The binder covers an exposed strand on a bacterial DUF1376 domain-containing protein, along with the helix that follows it and a nearby patch rich in charged residues. No design here has been made or assayed, so structures and outcomes alike are computed.

Target sequence: MFRMDRFYLEAIVTLSAYLEYMKLDPQETELMGKWIVENGQTRADPICERIKWLTAHHLIKISISKQWGAWETLFQDPDDGRYWEQMYPQSERHGGGPPTLKHLSREQAKAKYGSDIE

Starting binder: MSEDEELTMRLYLWKEDGVYYAQLEIDDGDTIASRESKDAKRMLKVLKELAKIFLKIAGPSEEIEEEIEEMLEALEEEVQ

Computed backbone of the complex, before any changes:
């Protein structure tokens, strides 16, 4: 059995630098997660992990879709007030497929999620 | 003003029993990304992606870029 030597690289980074990577950039309008299937296992890509962190720890949940429930969920970024919708464009796949997080204008958010949107 | 908290970020590359593994983690095992494949060419693309994330978080560094190049070269020798 032959093995390549284990390589690793490490750096000391600040929490602020890590959060800057995880948080939404003002230029971003869409994060599309992907699943990678290898050896019969499905693994989330880095965008899936970032969406998971955003929806769990940073974004504020506002509402769910009247038509689709939690399959379409509206969030608001507390840093800049922008609205973001989490959805599952490949919902026919196991587990509903990978998530997507897409920016909505205030008008789009009001139209879909109701008049309580400011 | 408190100093910003410091975290350790690590990028791993290894091969075990014909499978290549790459993992990018922060602190004590919080995973940013983890991939495995028997295909060295696919893992080369993965490693380049993870290296870009590493540099984006860590900031530019000639030392880090040289270490990344060493990792890439090692994996490139496995590509047939």
């Amino acid at each position: 059995m032959f093995r390549m030597d284990r390589f690793y690289l490490e750096a000391i980074v600040t929490l602020s630098a890590y959060l800057e990577y995880m948080k939404l950039d003002p230029q971003e309008t869409e994060l599309m997660g992907k699943w990678i299937v290898e050896n019969g296992q499905t693994r989330a890509d880095p965008i899936c992990e970032r969406i998971k962190w955003l929806t769990a720890h940073h974004l504020i949940k506002i509402s769910i879709s009247k038509q689709w429930g939690a399959w379409e969920t509206l969030f608001q970024d507390p840093d800049d007030g922008r609205y973001w919708e989490q959805m599952y464009p490949q919902s026919e796949r196991h587990g509903g497929g990978p998530p997507t997080l897409k920016h909505l204008s205030r008008e789009q958010a009001k139209a879909k999620y109701g008049s309580d949107i400011e | 003003m408190s100093e910003d908290e410091e975290l350790t970020m690590r990028l791993y590359l290894w091969k075990e029993d014909g499978v290549y593994y790459a993992q990018l983690e922060i602190d004590d095992g919080d995973t940013i990304a983890s991939r495995e494949s028997k295909d060295a060419k696919r893992m080369l693309k993965v490693l380049k992606e993870l290296a870009k994330i590493f540099l984006k978080i860590a900031g530019p560094s000639e030392e880090i870029e040289e270490e990344i190049e060493e990792m890439l070269e090692a994996l490139e020798e496995e590509v047939q």

The binder's first strand pairs with the target's through backbone hydrogen bonds, and its helices pack alongside. Every change below is to the binder, and each candidate is built from and compared with the best design so far.

What do R to K at position 10, I to L at 32 and F to I at 54 do?

Result: Predicted affinity is about the same. K10 loses the salt bridge to target E10, while L32 still meets target Y18. The smaller I54 keeps target A11 but gives up L9 and E10.

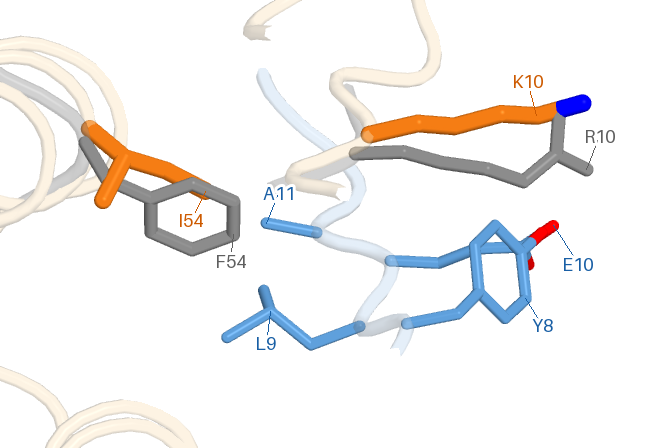
R to K at 10 and F to I at 54 near target Y8 to A11, with old side chains gray, new ones orange and target residues blue. Only one of the repeated predictions is pictured each time, with dashes for its possible hydrogen bonds; the text follows the consensus of the predictions, so the two can differ.

How about D to N at position 4 and E to P at 6?

Result: The prediction hardly moves. N4 loses the hydrogen bonds to target S16, and P6 only grazes target I12. Binder E3 gains backbone bonds to target L15 and S16, perhaps compensating.

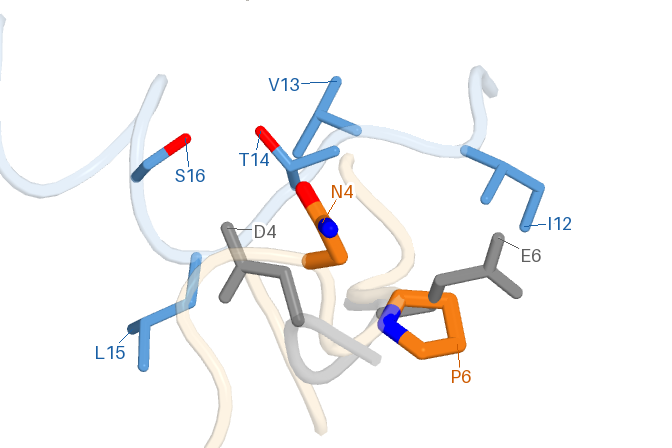
D to N at 4 and E to P at 6, with target I12 to S16.

What follows from E to K at positions 36 and 67, with M to R at 71?

Result: Expected affinity stays level. K36 trades a salt bridge with target R43 for a nearby like charge, but hydrogen-bonds to target Q41. The long stems of K67 and R71 still rest on target L9 and F7, respectively.

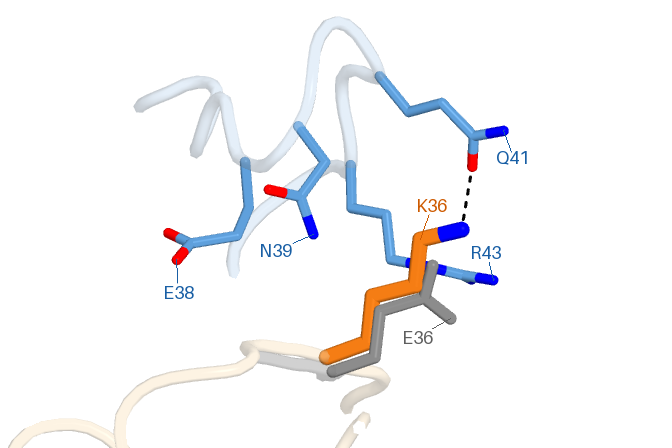
E to K at 36, with target Q41 and R43.

What happens with R to M at position 10 and E to D at 16?

Result: The candidate is predicted to bind about as tightly. M10 lies against target Y8 and E10 without the salt bridge, which again seems dispensable. Position 16 makes no lasting contact either way.

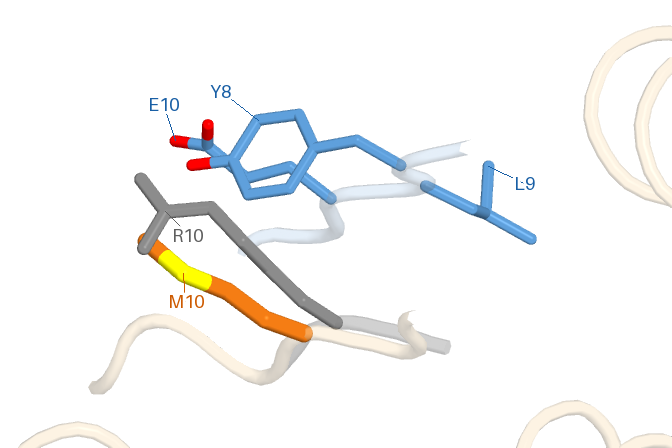
R to M at 10, with target Y8 and E10.

How do L to V at position 11, K to L at 15, E to D at 70 and A to I at 74 fare?

Result: The prediction is essentially a tie. V11 keeps the backbone bond to target L9, while L15 and I74 preserve packing on target M4 and F7. D70 loses a marginal contact.

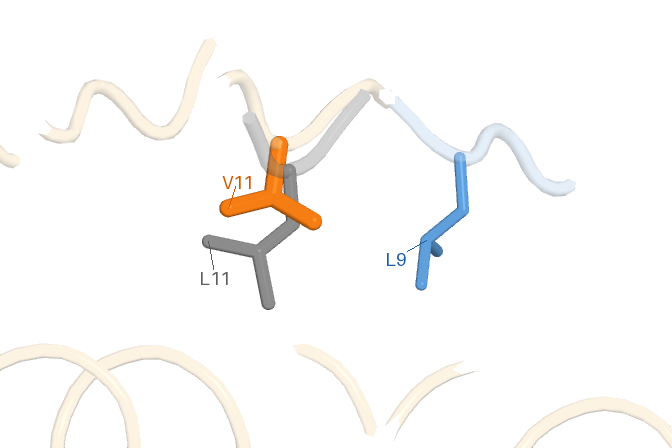
L to V at 11, with target L9.

What about D to N at position 4, T to V at 8, M to L at 9 and A to I at 22?

Result: Predicted affinity barely shifts. V8 and L9, both comfortable in a strand, retain contacts with target E10, A11 and V13. N4 lets go of the target, and I22 stays clear of it.

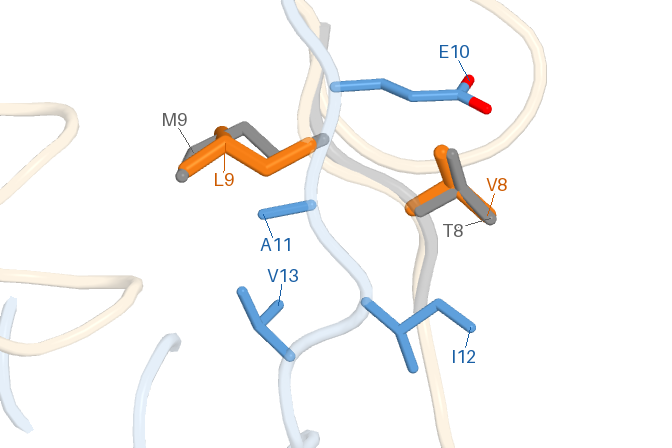
M to L at 9 and T to V at 8, with target E10 to V13.

What do D to I at position 4 and E to W at 49 bring?

Result: The pair is expected to reduce affinity. I4 loses target T14 and S16, though asparagine did so without penalty. W49 packs on target D45 and P46, and binder I57 leaves target A17. The large ring may fit poorly beside the acid, but neither change is isolated.

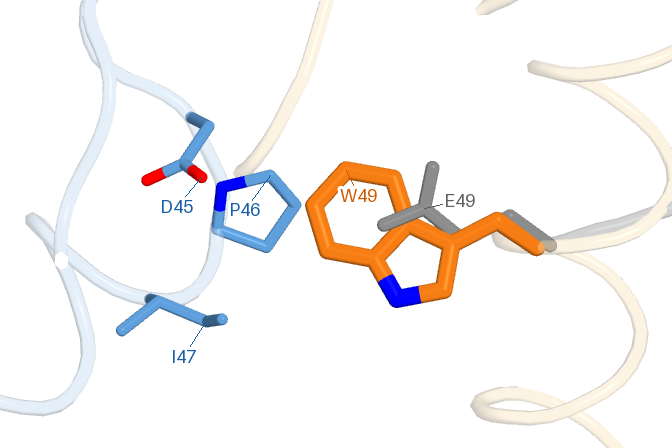
E to W at 49, with target D45 and P46.

What comes of L to K at position 11, E to T at 16 and K to R at 38?

Result: The candidate falls far behind in the prediction. No reliable bound arrangement emerges, so contacts cannot explain why. One possibility is that K11 puts a charge into nonpolar packing near target L9, where leucine and valine both fit.

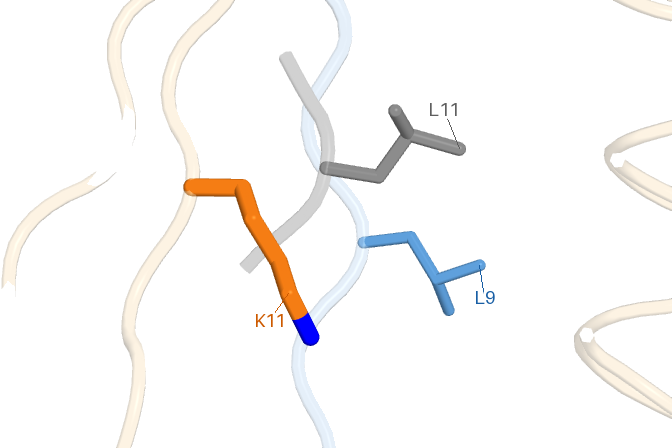
L to K at 11, laid onto the earlier design's pose, with target L9.

How do E to L at position 3 and I to L at 32 compare?

Result: Predicted affinity is higher, and both changes carry forward. Previously unengaged, position 3 now packs on target S16 and bonds to its backbone, plausibly securing the end of the paired strand. Position 32 shifts from target Y18 to M22.

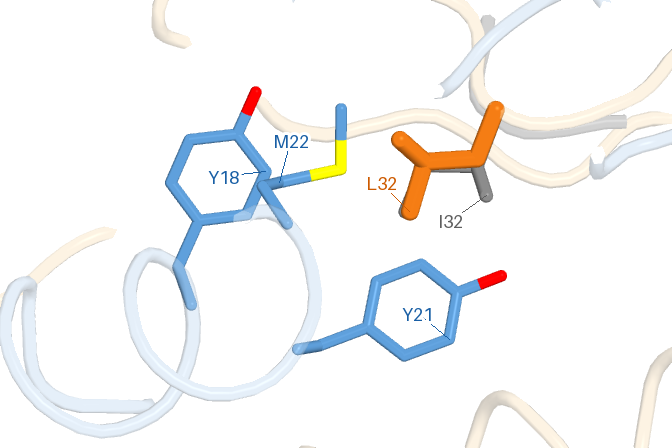
I to L at 32, with target Y18 and M22.

What is the effect of S to E at position 2 and E to Q at 67?

Result: Expected affinity is practically unchanged. Position 2 still skims target L15. Q67 meets target L9 as glutamate and lysine did, suggesting that charge matters little here.

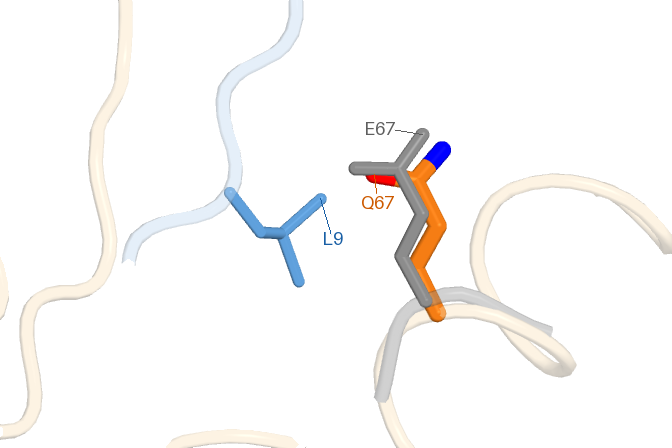
E to Q at 67, with target L9.

What about D to N at position 4, Y to T at 12, K to R at 38 and L to Y at 50?

Result: Together they are predicted to stabilize the complex, and all are kept. T12, well suited to a strand, adds target R6 to the contact with Y8. Y50 just reaches target P46, while N4 and R38 remain peripheral. Binder A33 also packs on target P46, and binder R35 forms a salt bridge with target E38, so credit cannot be assigned.

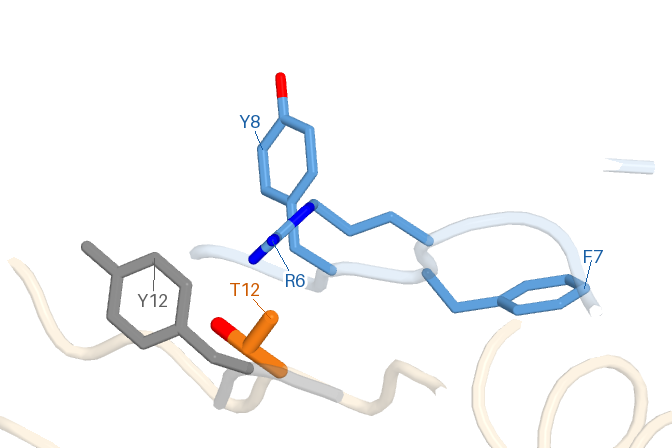
Y to T at 12, with target R6 and Y8.

How do M to L at position 9, S to T at 37 and E to L at 70 fare?

Result: This candidate is predicted to bind more tightly and becomes the best design so far. L9 keeps the backbone bond to target A11 and adds nonpolar packing on V13, although an earlier candidate with L9 only tied. T37 preserves a hydrogen bond to target E38, and position 70 still only brushes target F7.

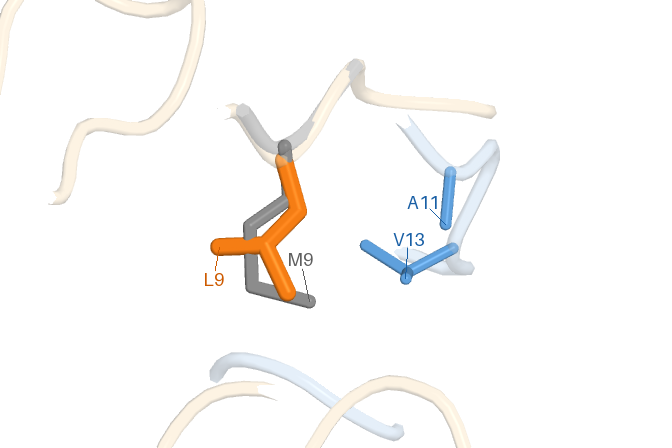
M to L at 9, with target A11 and V13.

What follows from E to I at position 6, R to Y at 42, F to H at 54 and E to Q at 77?

Result: Predicted affinity is lower. Y42 gives up the salt bridge to target E38. The more polar H54 keeps target L9 but loses E10 and A11, a nonpolar spot that isoleucine still covered. Either loss may contribute, while I6 and Q77 leave their contacts as they were.

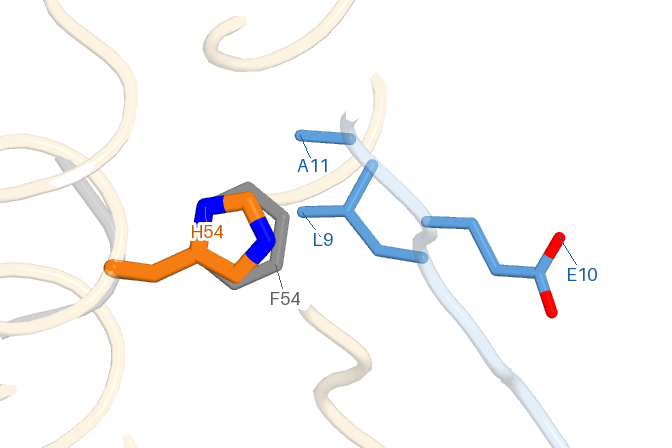
F to H at 54, with target L9 to A11.

What happens with L to Y at both positions 13 and 32?

Result: The pair is predicted to destabilize the complex greatly. Y13 stays on target F7 but leaves M4, as does binder Y20. Y32 leaves target Y18, hydrogen-bonds to Y21 and the P46 backbone, and packs as far as E49. The added contacts do not explain the drop, though two bulky rings may strain the fit.

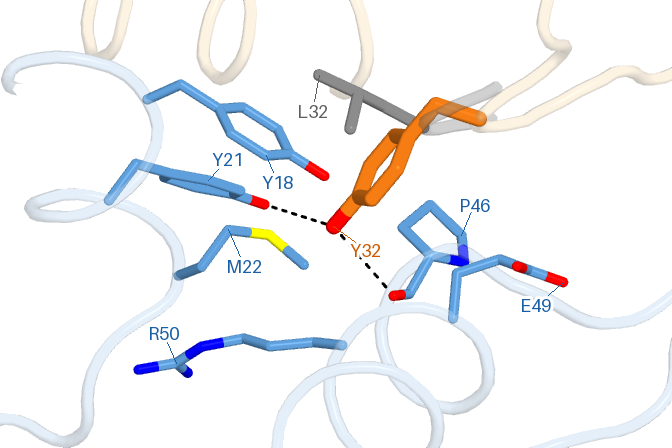
L to Y at 32, with target Y21, M22, P46 and E49.

How about T to Y at position 8 and L to N at 13?

Result: The prediction stays roughly even. Y8 spans target E10 and I12, perhaps offsetting the loss of target M4 by binder residues 13 and 20. N13 retains the backbone bond to target F7.

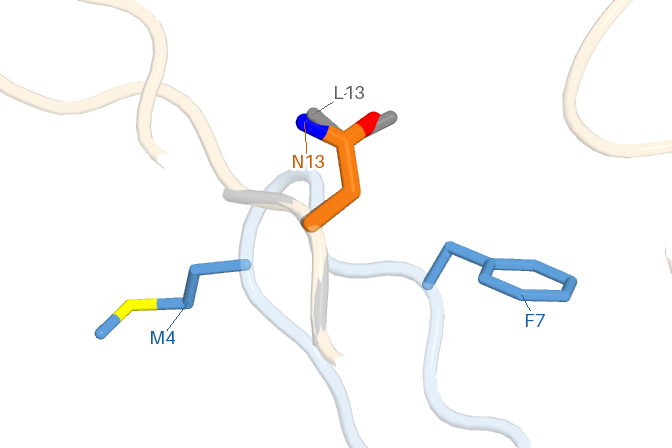
L to N at 13, with target M4 and F7.

What do T to I at position 31, L to H at 32 and A to G at 33 do?

Result: The candidate comes out ahead in the prediction, and all three are retained. H32 leaves target Y18, hydrogen-bonds to Y21 and packs on Y21, M22 and P46. Its compact polar ring may suit this partly polar site, perhaps with room from G33, which loosens contact with P46. I31 stays marginal. Target E38 exchanges its bonds with binder T37 and R42 for one with the backbone of binder E36.

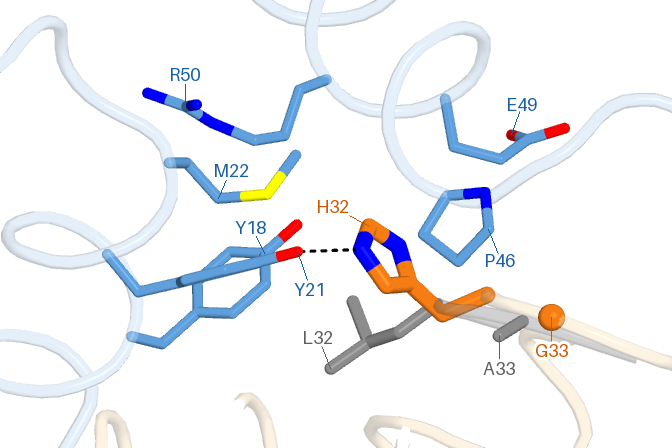
L to H at 32 and A to G at 33, with target Y21, M22 and P46.

What comes of L to I at position 3, L to H at 13, I to F at 53 and K to P at 56?

Result: Predicted affinity is far lower, with no dependable bound structure to inspect. The original residues touched target S16, M4, F7, Y21 and P46. Proline may disrupt the helix facing Y21, but the other changes could share the blame.

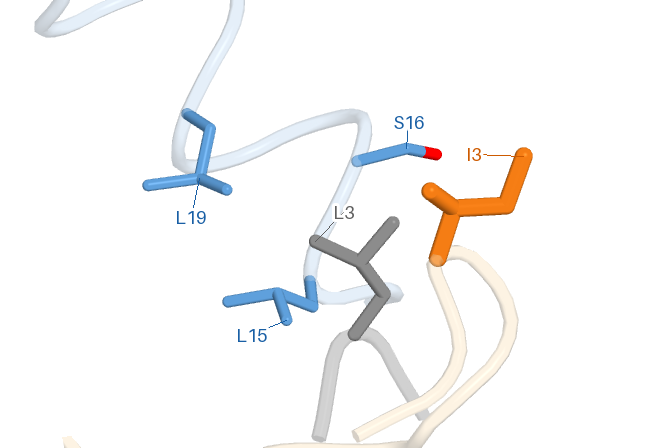
L to I at 3, with target L15, S16 and L19.

How do Y to L at position 20 and I to H at 31 compare?

Result: The candidate is predicted to bind much more weakly. L20 scarcely reaches target M4, H31 remains peripheral, and the bonds around target E38 revert. Earlier candidates lost the M4 contact without penalty, so the contacts leave this drop largely unexplained.

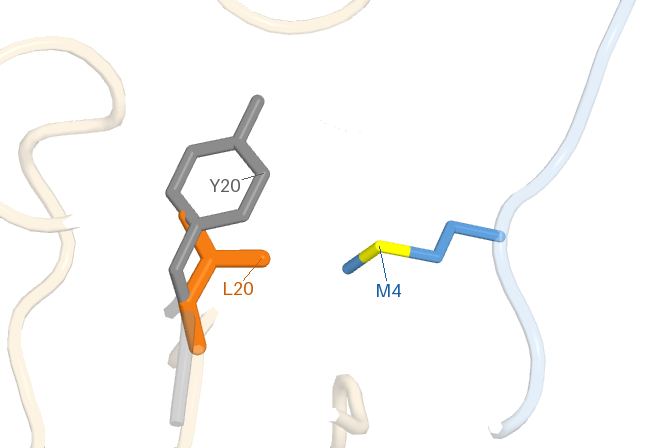
Y to L at 20, with target M4.

What is the effect of T to I at position 8, L to V at 13 and F to M at 54?

Result: They are expected to reduce affinity sharply. I8 keeps target E10, but the shorter V13 loses packing on target M4 and F7, and M54 loses target A11. Thinning both nonpolar patches together may be the cause.

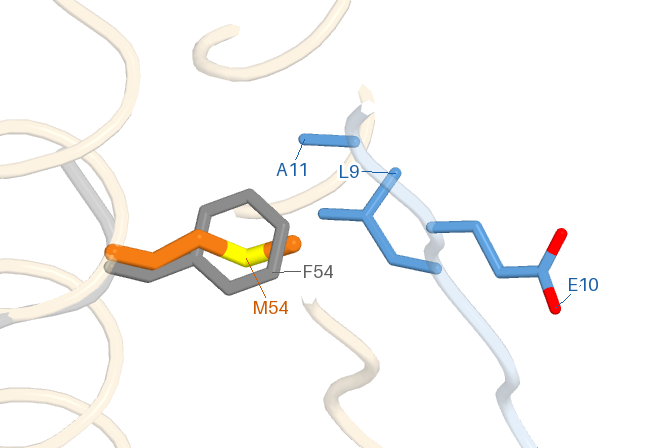
F to M at 54, with target L9 to A11.

The best design overall is the candidate that introduced I31, H32 and G33, and its predicted affinity is far higher than the start's.

Final binder: MSLNEELTLRLTLWKEDGVYYAQLEIDDGDIHGSRETRDAKRMLKVLKEYAKIFLKIAGPSEEIEEEIELMLEALEEEVQ

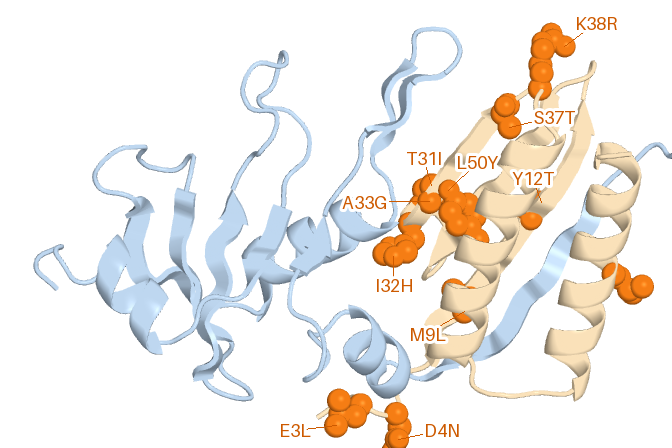
The final complex, with the target pale blue, the binder pale orange and side chains that differ from the start as orange spheres.

The predictions favor a binder that pairs with the target's exposed strand through the backbone at positions 7, 9, 11 and 13, extended by L3 and E5 toward target S16 and L15. They favor nonpolar side chains along it: leucine at 7 and 9, leucine or valine at 11, and at 54 a residue that covers target A11, such as phenylalanine. Leucine at 13 covers target M4 and F7, although asparagine is tolerated alongside Y8.

Around target Y21 and P46, the favored combination is H32 with G33, beside the nonpolar I53 and I57. Salt bridges from binder positions 10 and 36 appear negotiable. The predictions counsel against a charge at 11, proline at 56, tryptophan at 49, paired tyrosines at 13 and 32, and replacing Y20, though each warning comes from changes made in combination.